# Editing a minibinder against an RNase NYN domain-containing protein

The target was an RNase NYN domain-containing protein.

Target sequence: MVKKMCLETVFKEVPHLGECFIYIDGSNIAYSRHNKLKKPRLSDILLVFDYLIKTLEIKKENIRCICDPSLKYYIDKPIEYNVLIEERIIIEAPKVADEFILSFALKHEFCFIVSNDRFRQYINQLPSKQWLEERRISFLLIDNQVCLSPNINYEKDFCLSRMQESSELTTLDILNRINKTEGKLELY

Starting minibinder: MTRAEIYELAYLIMQRLNKYLNKRDYADNEEEDDQLQDDMKQKFLEAAENGDDEALEETRKAAEKL

Modelled complex:
Amino acid sequence: MVKKMCLETVFKEVPHLGECFIYIDGSNIAYSRHNKLKKPRLSDILLVFDYLIKTLEIKKENIRCICDPSLKYYIDKPIEYNVLIEERIIIEAPKVADEFILSFALKHEFCFIVSNDRFRQYINQLPSKQWLEERRISFLLIDNQVCLSPNINYEKDFCLSRMQESSELTTLDILNRINKTEGKLELY
Amino acid sequence: MTRAEIYELAYLIMQRLNKYLNKRDYADNEEEDDQLQDDMKQKFLEAAENGDDEALEETRKAAEKL
């Protein structure tokens, strides 16, 4: 039985993103700047990882990145991508990433999902449309900067103050940052 | 526009889209609403990449009308 929580209770109990679980829709991010002439980008997934860990100071063990099983055939850096799967930094969904992401999110009362997907085809399987609206964090990637927009109120100036630190990063630089942080990604 | 002003505009666009789309009865306008989000974000990203201040201002005005 899924417990319903009112909006005020959720925000009162999770006042800061660094104290919650974050589920990253890796395929959605990789395709976010994609068009038919460009491959989905691994560095974009890693930019979001770096932002969550370094700028928002979210514990690495509270972050789960989930990708479609097909992404490995289209991504721009498949060798590096496969290393991240082998190291369990990225979790490859067994069938469809959307279902897998939502199954994890339903197990945690205080979680967020980083994705521009509104998951409309799954709404009838969720506690409510509001449940998803409270948990989804939309994003824009500009140059090497990550801009996140959750429905919860938190100070956007915190996000702006960190933007300059991520310019000119390569995929290898981002991987080195992730590997140096405390903790390891854990499956729940 | 400065880089900081472009990032401020990104937050405005996302905030206005979230507010507008959260109010929508998604059963009536599903595909149109997804297309609106994609179109506004892509126009903004393209304008920012090109340094096109006129296009950036157009995206600001479109977001403010939501």

Nothing was measured at the bench; all structures and effects on binding are computed predictions.

## Round 1: R3->E + E30->D + K41->I

In the mutant R3->E + E30->D + K41->I, predicted binding was preserved. Binder position 3 lost its salt bridge to target D143, and I41 stayed against target L140 but gave up the lysine's hydrogen bond to target N116. Meanwhile, the shorter D30 paired with target R118 as well as R120. Gains and losses may have cancelled, and the starting sequence remained the working design.

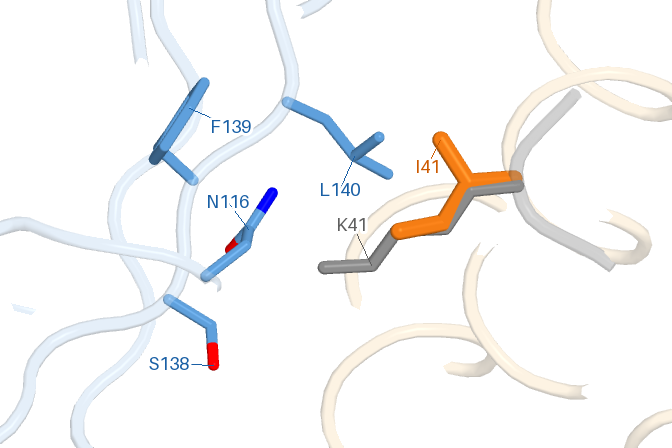
K41->I beside target N116 and L140, with the old side chain gray, the new one orange and target residues blue. Here and below, any dashes link polar atoms that lie close in one sampled model; the discussion ignores those that don't recur across predictions.

## Round 2: M14->L

In the calculation, M14->L appeared to boost binding. The methionine, on the binder's first helix, had rested against target F139, L140, C147 and S149. Leucine kept those contacts and added target S138 and L148. Its branched, less flexible side chain probably fitted this largely hydrophobic strand surface more snugly. The edit entered the working design.

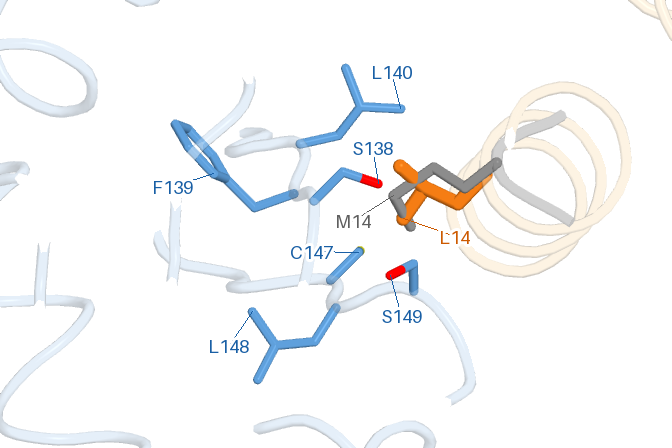
M14->L among target S138, F139, L140, C147, L148 and S149.

## Round 3: N22->Y + E30->M + E64->L

The takeaway for N22->Y + E30->M + E64->L was that predicted binding improved. At the end of the first helix, N22 had touched target E133 and made a backbone hydrogen bond to target K129. Tyrosine dropped that bond but spread across target Q130, E133, E134 and I152, hydrogen-bonding to E134.

On the second helix, M30 traded a salt bridge with target R120 for packing against both R118 and R120, while L64, on the third, made no lasting contact. The tyrosine's broader footprint is a plausible cause, but no edit was tested alone. All three were carried forward.

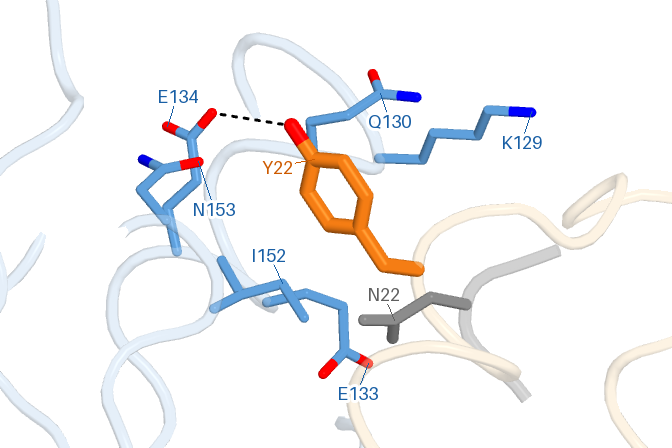
N22->Y with target K129, Q130, E133, E134 and I152.

## Round 4: F44->Q

Checked in silico, F44->Q looked like a severe downgrade. The phenylalanine, on the binder's second helix, had lain against target L140 and I142. The variant could not be placed on the target with confidence, so its contacts are unknown, but a polar amide is presumably a poor partner for those aliphatic side chains. F44 stayed.

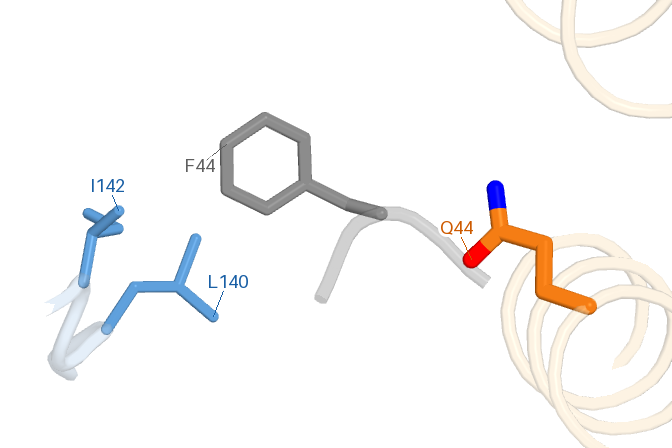
F44->Q near target L140 and I142, with the variant laid onto the earlier design's pose.

## Round 5: L14->I + Y22->H + D34->E

In terms of predicted binding, L14->I + Y22->H + D34->E was a step backward from the working design. I14 lost target L140 and C147, and H22 only grazed target E133. Binder D34 had formed salt bridges with target R118 and R120; the longer glutamate kept only R120 and approached the like charge of target D117. Any of these could have contributed, and none was kept.

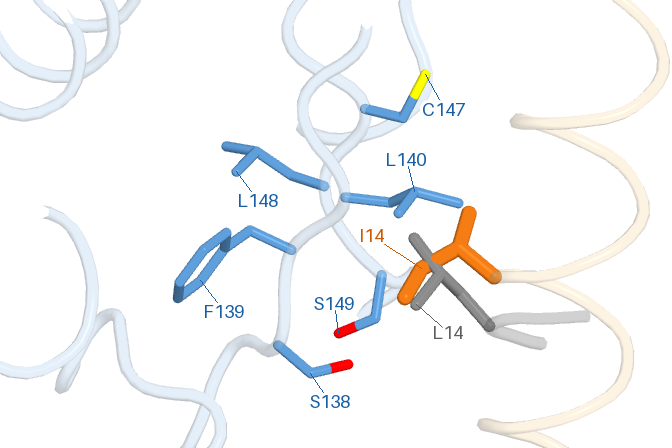
L14->I with target S138, F139, L140, C147, L148 and S149.

## Round 6: Y11->D + L14->I + D34->S

With Y11->D + L14->I + D34->S, modelled binding was greatly diminished. The binder's Y11 ring had covered target C147, P150 and S161, whereas aspartate hardly reached C147. S34 lost the salt bridges to target R118 and R120, and I14 this time lost only target S138. Removing the ring and the acid seems the likelier source of damage, although the effects cannot be separated. The set was dropped.

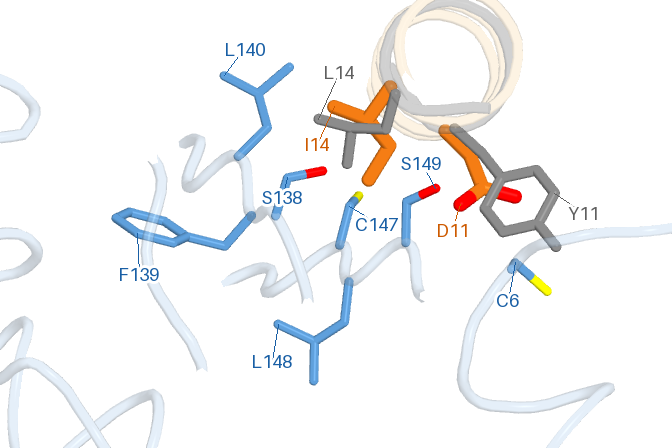
L14->I and Y11->D with target C6, S138, L140, C147 and S149.

## Round 7: Y26->T + E31->D + Q37->F

According to the prediction, Y26->T + E31->D + Q37->F compromised binding badly. All three sat on the second helix. Y26 had leaned on target I123 and K129, while threonine merely brushed K129. F37 lay against target N116 and S138 but lost the glutamine's hydrogen bond to the N116 backbone, perhaps leaving a polar group covered and unpaired. New salt bridges, from binder D31 to target R120 and binder D33 to target R118, did not compensate. The working design stood.

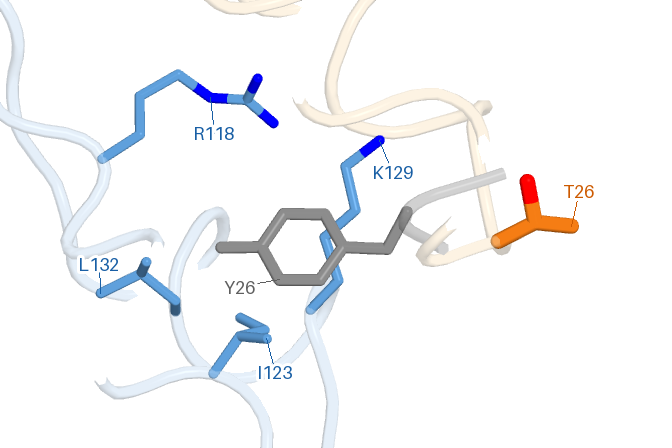
Y26->T beside target R118, I123, K129 and L132.

## Round 8: D33->F

For D33->F, the upshot was that predicted binding deteriorated. This second-helix aspartate had only skimmed target R118, and phenylalanine found no stable partner. Binder Y7 also moved from target V146 and C147 toward I142 and D143. The contacts explain little here, though losing a negative charge near an arginine may have mattered. D33 was retained.

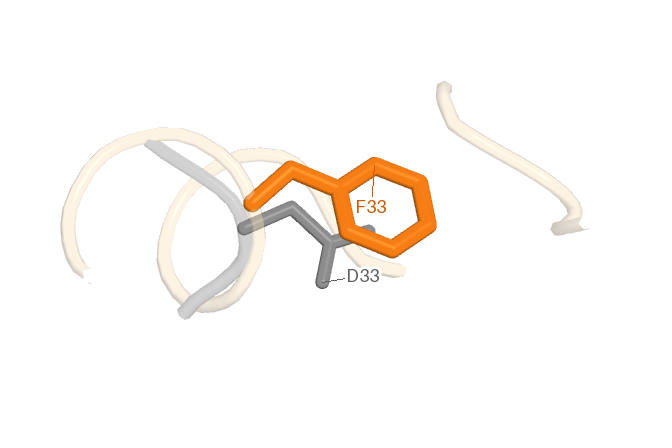
D33->F, with the old binder laid onto the new pose and no target residue close enough to draw.

## Round 9: Y7->F + Y26->A + E31->L

Tested computationally, Y7->F + Y26->A + E31->L looked like a wash. On the first helix, F7 lost the tyrosine's hydrogen bonds to the backbone of target V146 and R162 but kept its packing, suggesting that the ring mattered more than the hydroxyl. A26 let go of target I123 and K129, and L31 settled against target R120.

Tolerance of alanine at 26 shifted suspicion for round 7 toward Q37->F, without proving it. These edits were not adopted.

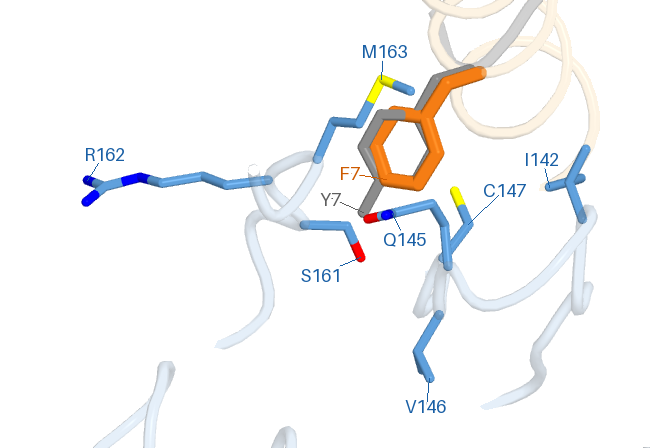
Y7->F among target Q145, V146, C147, S161, R162 and M163.

## Round 10: K41->Q

For predicted binding, K41->Q was neither a gain nor a loss. Like the lysine, this second-helix glutamine hydrogen-bonded to target N116 and rested on target L140, so the positive charge appeared dispensable. A few new contacts elsewhere brought no clear benefit, and the working design kept K41.

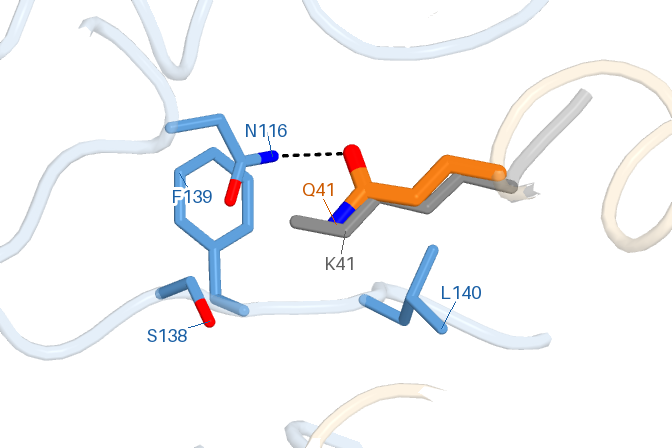
K41->Q beside target N116, S138, F139 and L140.

## Round 11: A10->K + K19->Y + K41->Q

The mutant A10->K + K19->Y + K41->Q showed sharply diminished predicted binding. No reliable placement emerged, leaving only the old contacts to reason from. K41->Q had been neutral alone, and binder K19 had scarcely reached target I152 and E155. A10, however, had been tucked against target L140 and C147, where a long, charged lysine would probably struggle to fit. That made it the leading suspect, and all three edits were discarded.

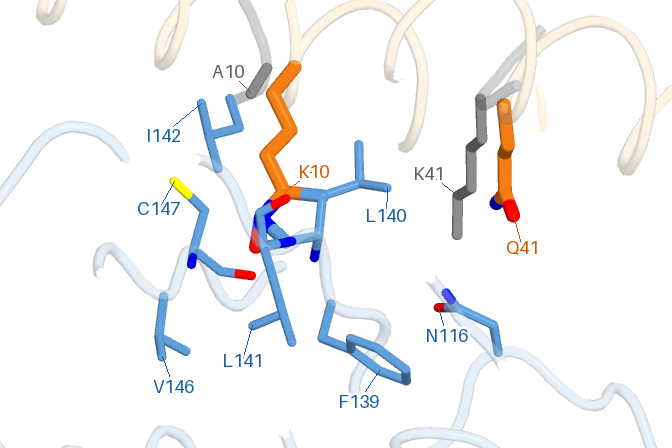
A10->K and K41->Q with target N116, L140, I142 and C147.

## Round 12: Y7->L + D33->E + D34->E

As modelled, Y7->L + D33->E + D34->E appeared to compromise binding severely. Binder Y7 had spanned target Q145, V146, C147, R162 and M163; leucine held only Q145, and nearby binder A10 and Y11 lost contacts too. E33 gained a salt bridge to target R118, but E34 again lost that arginine and came close to target D117. Both the missing ring and the misplaced charge were plausible costs. Nothing was carried forward.

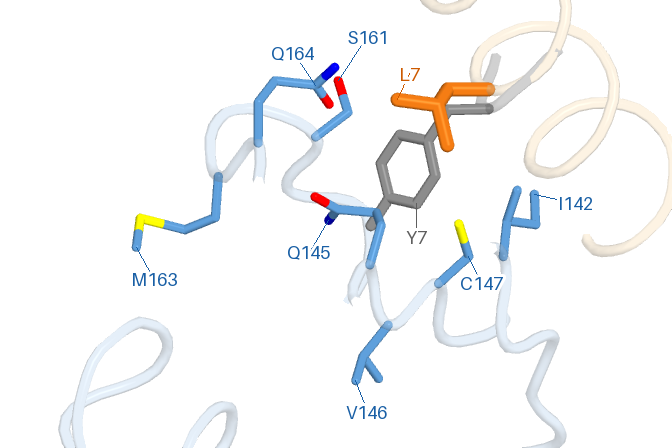
Y7->L with target I142, Q145, V146, C147 and M163.

## Round 13: F44->M

The takeaway for F44->M was that predicted binding held steady. Methionine kept contact with target I142, though not L140. Set beside the similarly sized glutamine of round 4, this suggested that binder position 44 needed hydrophobic character more than an aromatic ring. Phenylalanine remained in the working design.

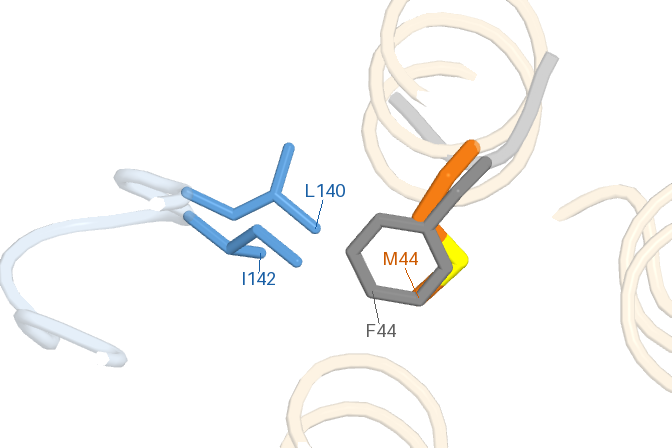
F44->M beside target L140 and I142.

## Round 14: A4->M + Y26->W + E31->Q

In silico, A4->M + Y26->W + E31->Q looked like an even trade. Binder M4 reached target M163, W26 added target S128 to the tyrosine's contacts, and Q31 lay along target R120. Extra packing at these apparently peripheral positions brought no net benefit, and the edits were left behind.

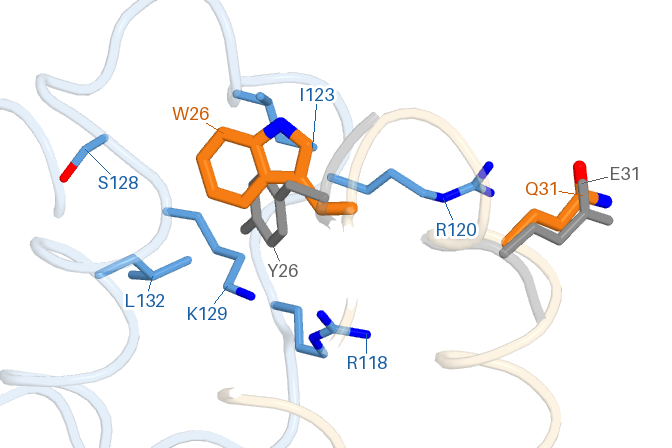
Y26->W and E31->Q with target R120, I123, S128 and K129.

## Round 15: R3->Y + Y7->G + D34->Y

In terms of computed binding, R3->Y + Y7->G + D34->Y was a long step backward. Glycine left the Y7 site nearly empty and may also have loosened the first helix, where A10, Y11 and L14 each lost some packing. Y3 replaced the salt bridge to target D143 with a hydrogen bond and packing. Y34 still contacted target R118 but could not pair with either arginine by charge. The working design was unchanged.

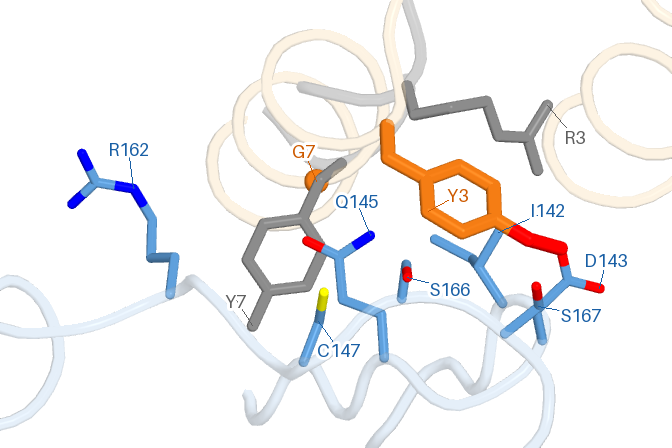
Y7->G and R3->Y with target I142, D143, Q145, C147 and R162.

## Round 16: L14->Y + Y22->N + E31->M

With L14->Y + Y22->N + E31->M, expected binding was preserved. The binder shifted on the target, and Y14 kept the leucine's partners, added target P150 and hydrogen-bonded to target S138 and the F139 backbone. N22 gave up the tyrosine's broad patch, while M31 touched target R120. Gains at 14 may have offset losses at 22.

Binder Y7 moved toward target I142 and D143 as in round 8, so that movement need not signal a poorer design. The edits were not taken up.

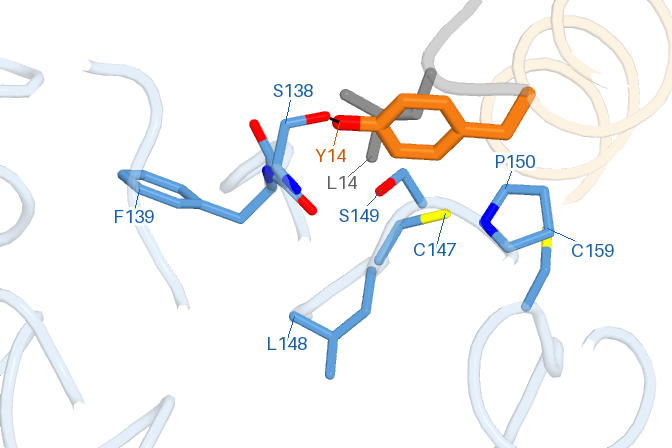
L14->Y among target S138, F139, C147, L148, S149 and P150.

## Round 17: A4->S

By the calculation, A4->S appeared neutral. Near the start of the binder's first helix, alanine and serine both made only glancing contact with target M163, so there was probably little to gain or lose. A4 stayed.

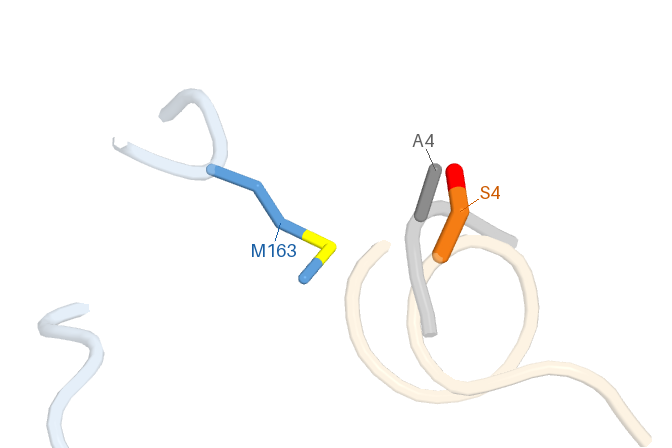
A4->S beside target M163.

## Round 18: F44->P

For F44->P, the result was that predicted binding deteriorated. Proline lost the contacts with target L140 and I142, and it would be expected to strain the binder's second helix. This fitted a need for a hydrophobic side chain long enough to reach the target, although the contacts do not explain why proline cost less than glutamine. The edit was rejected.

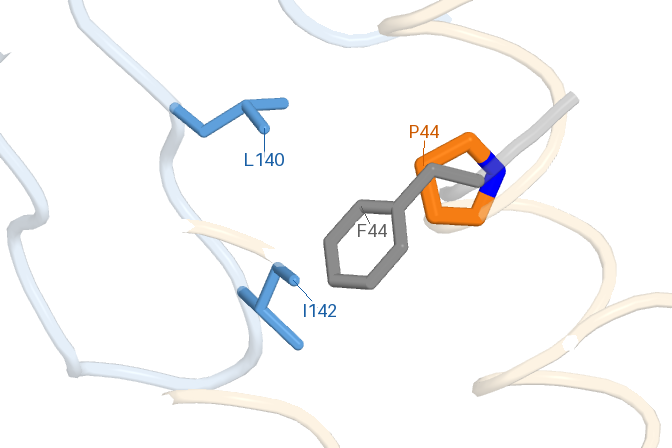
F44->P beside target L140 and I142.

## The final design and what the target wants

The best design was the one from round 3, carrying M14->L + N22->Y + E30->M + E64->L. It was predicted to bind far better than the start, with a confidently modelled interface.

Final sequence: MTRAEIYELAYLILQRLNKYLYKRDYADNMEEDDQLQDDMKQKFLEAAENGDDEALEETRKAALKL

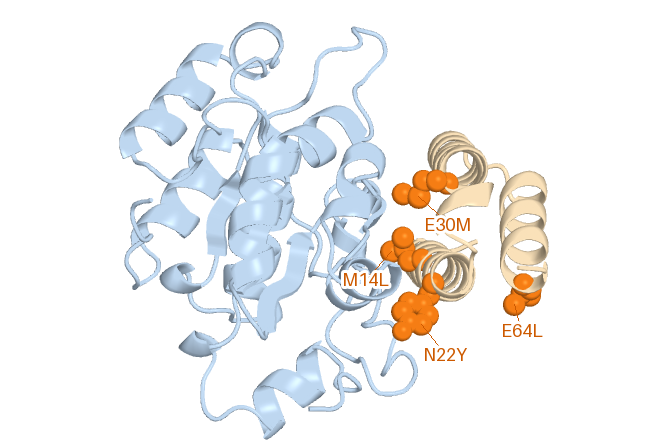
The final complex, with the target pale blue, the binder pale orange and side chains that differ from the start as orange spheres.

The predictions favor a first helix packed closely against the target surface from S138 to P150. That means an aromatic ring at binder position 7, probably a small residue at 10 and a ring at 11, and leucine at 14, the only improvement shown by a single edit. Tyrosine at 14 was also tolerated in combination. At 22 they favor tyrosine lying across target E133 and E134, though its benefit was never separated from that of M30 and L64.

On the second helix, they favor phenylalanine or methionine at 44, facing target L140 and I142. The polar part of the site appears to want aspartate at binder position 34 between target R118 and R120, aspartate at 33 beside it, and a hydrogen-bond donor at 37 for the backbone of target N116. The evidence for 34 and 37 comes only from combined edits. Binder positions 4, 26, 31 and 41 were more forgiving.

The predictions argue most directly against glutamine or proline at 44 and phenylalanine at 33. Less directly, they warn against removing the rings at 7 and 11, putting a long charged residue at 10 or isoleucine at 14, and replacing D34, even with glutamate.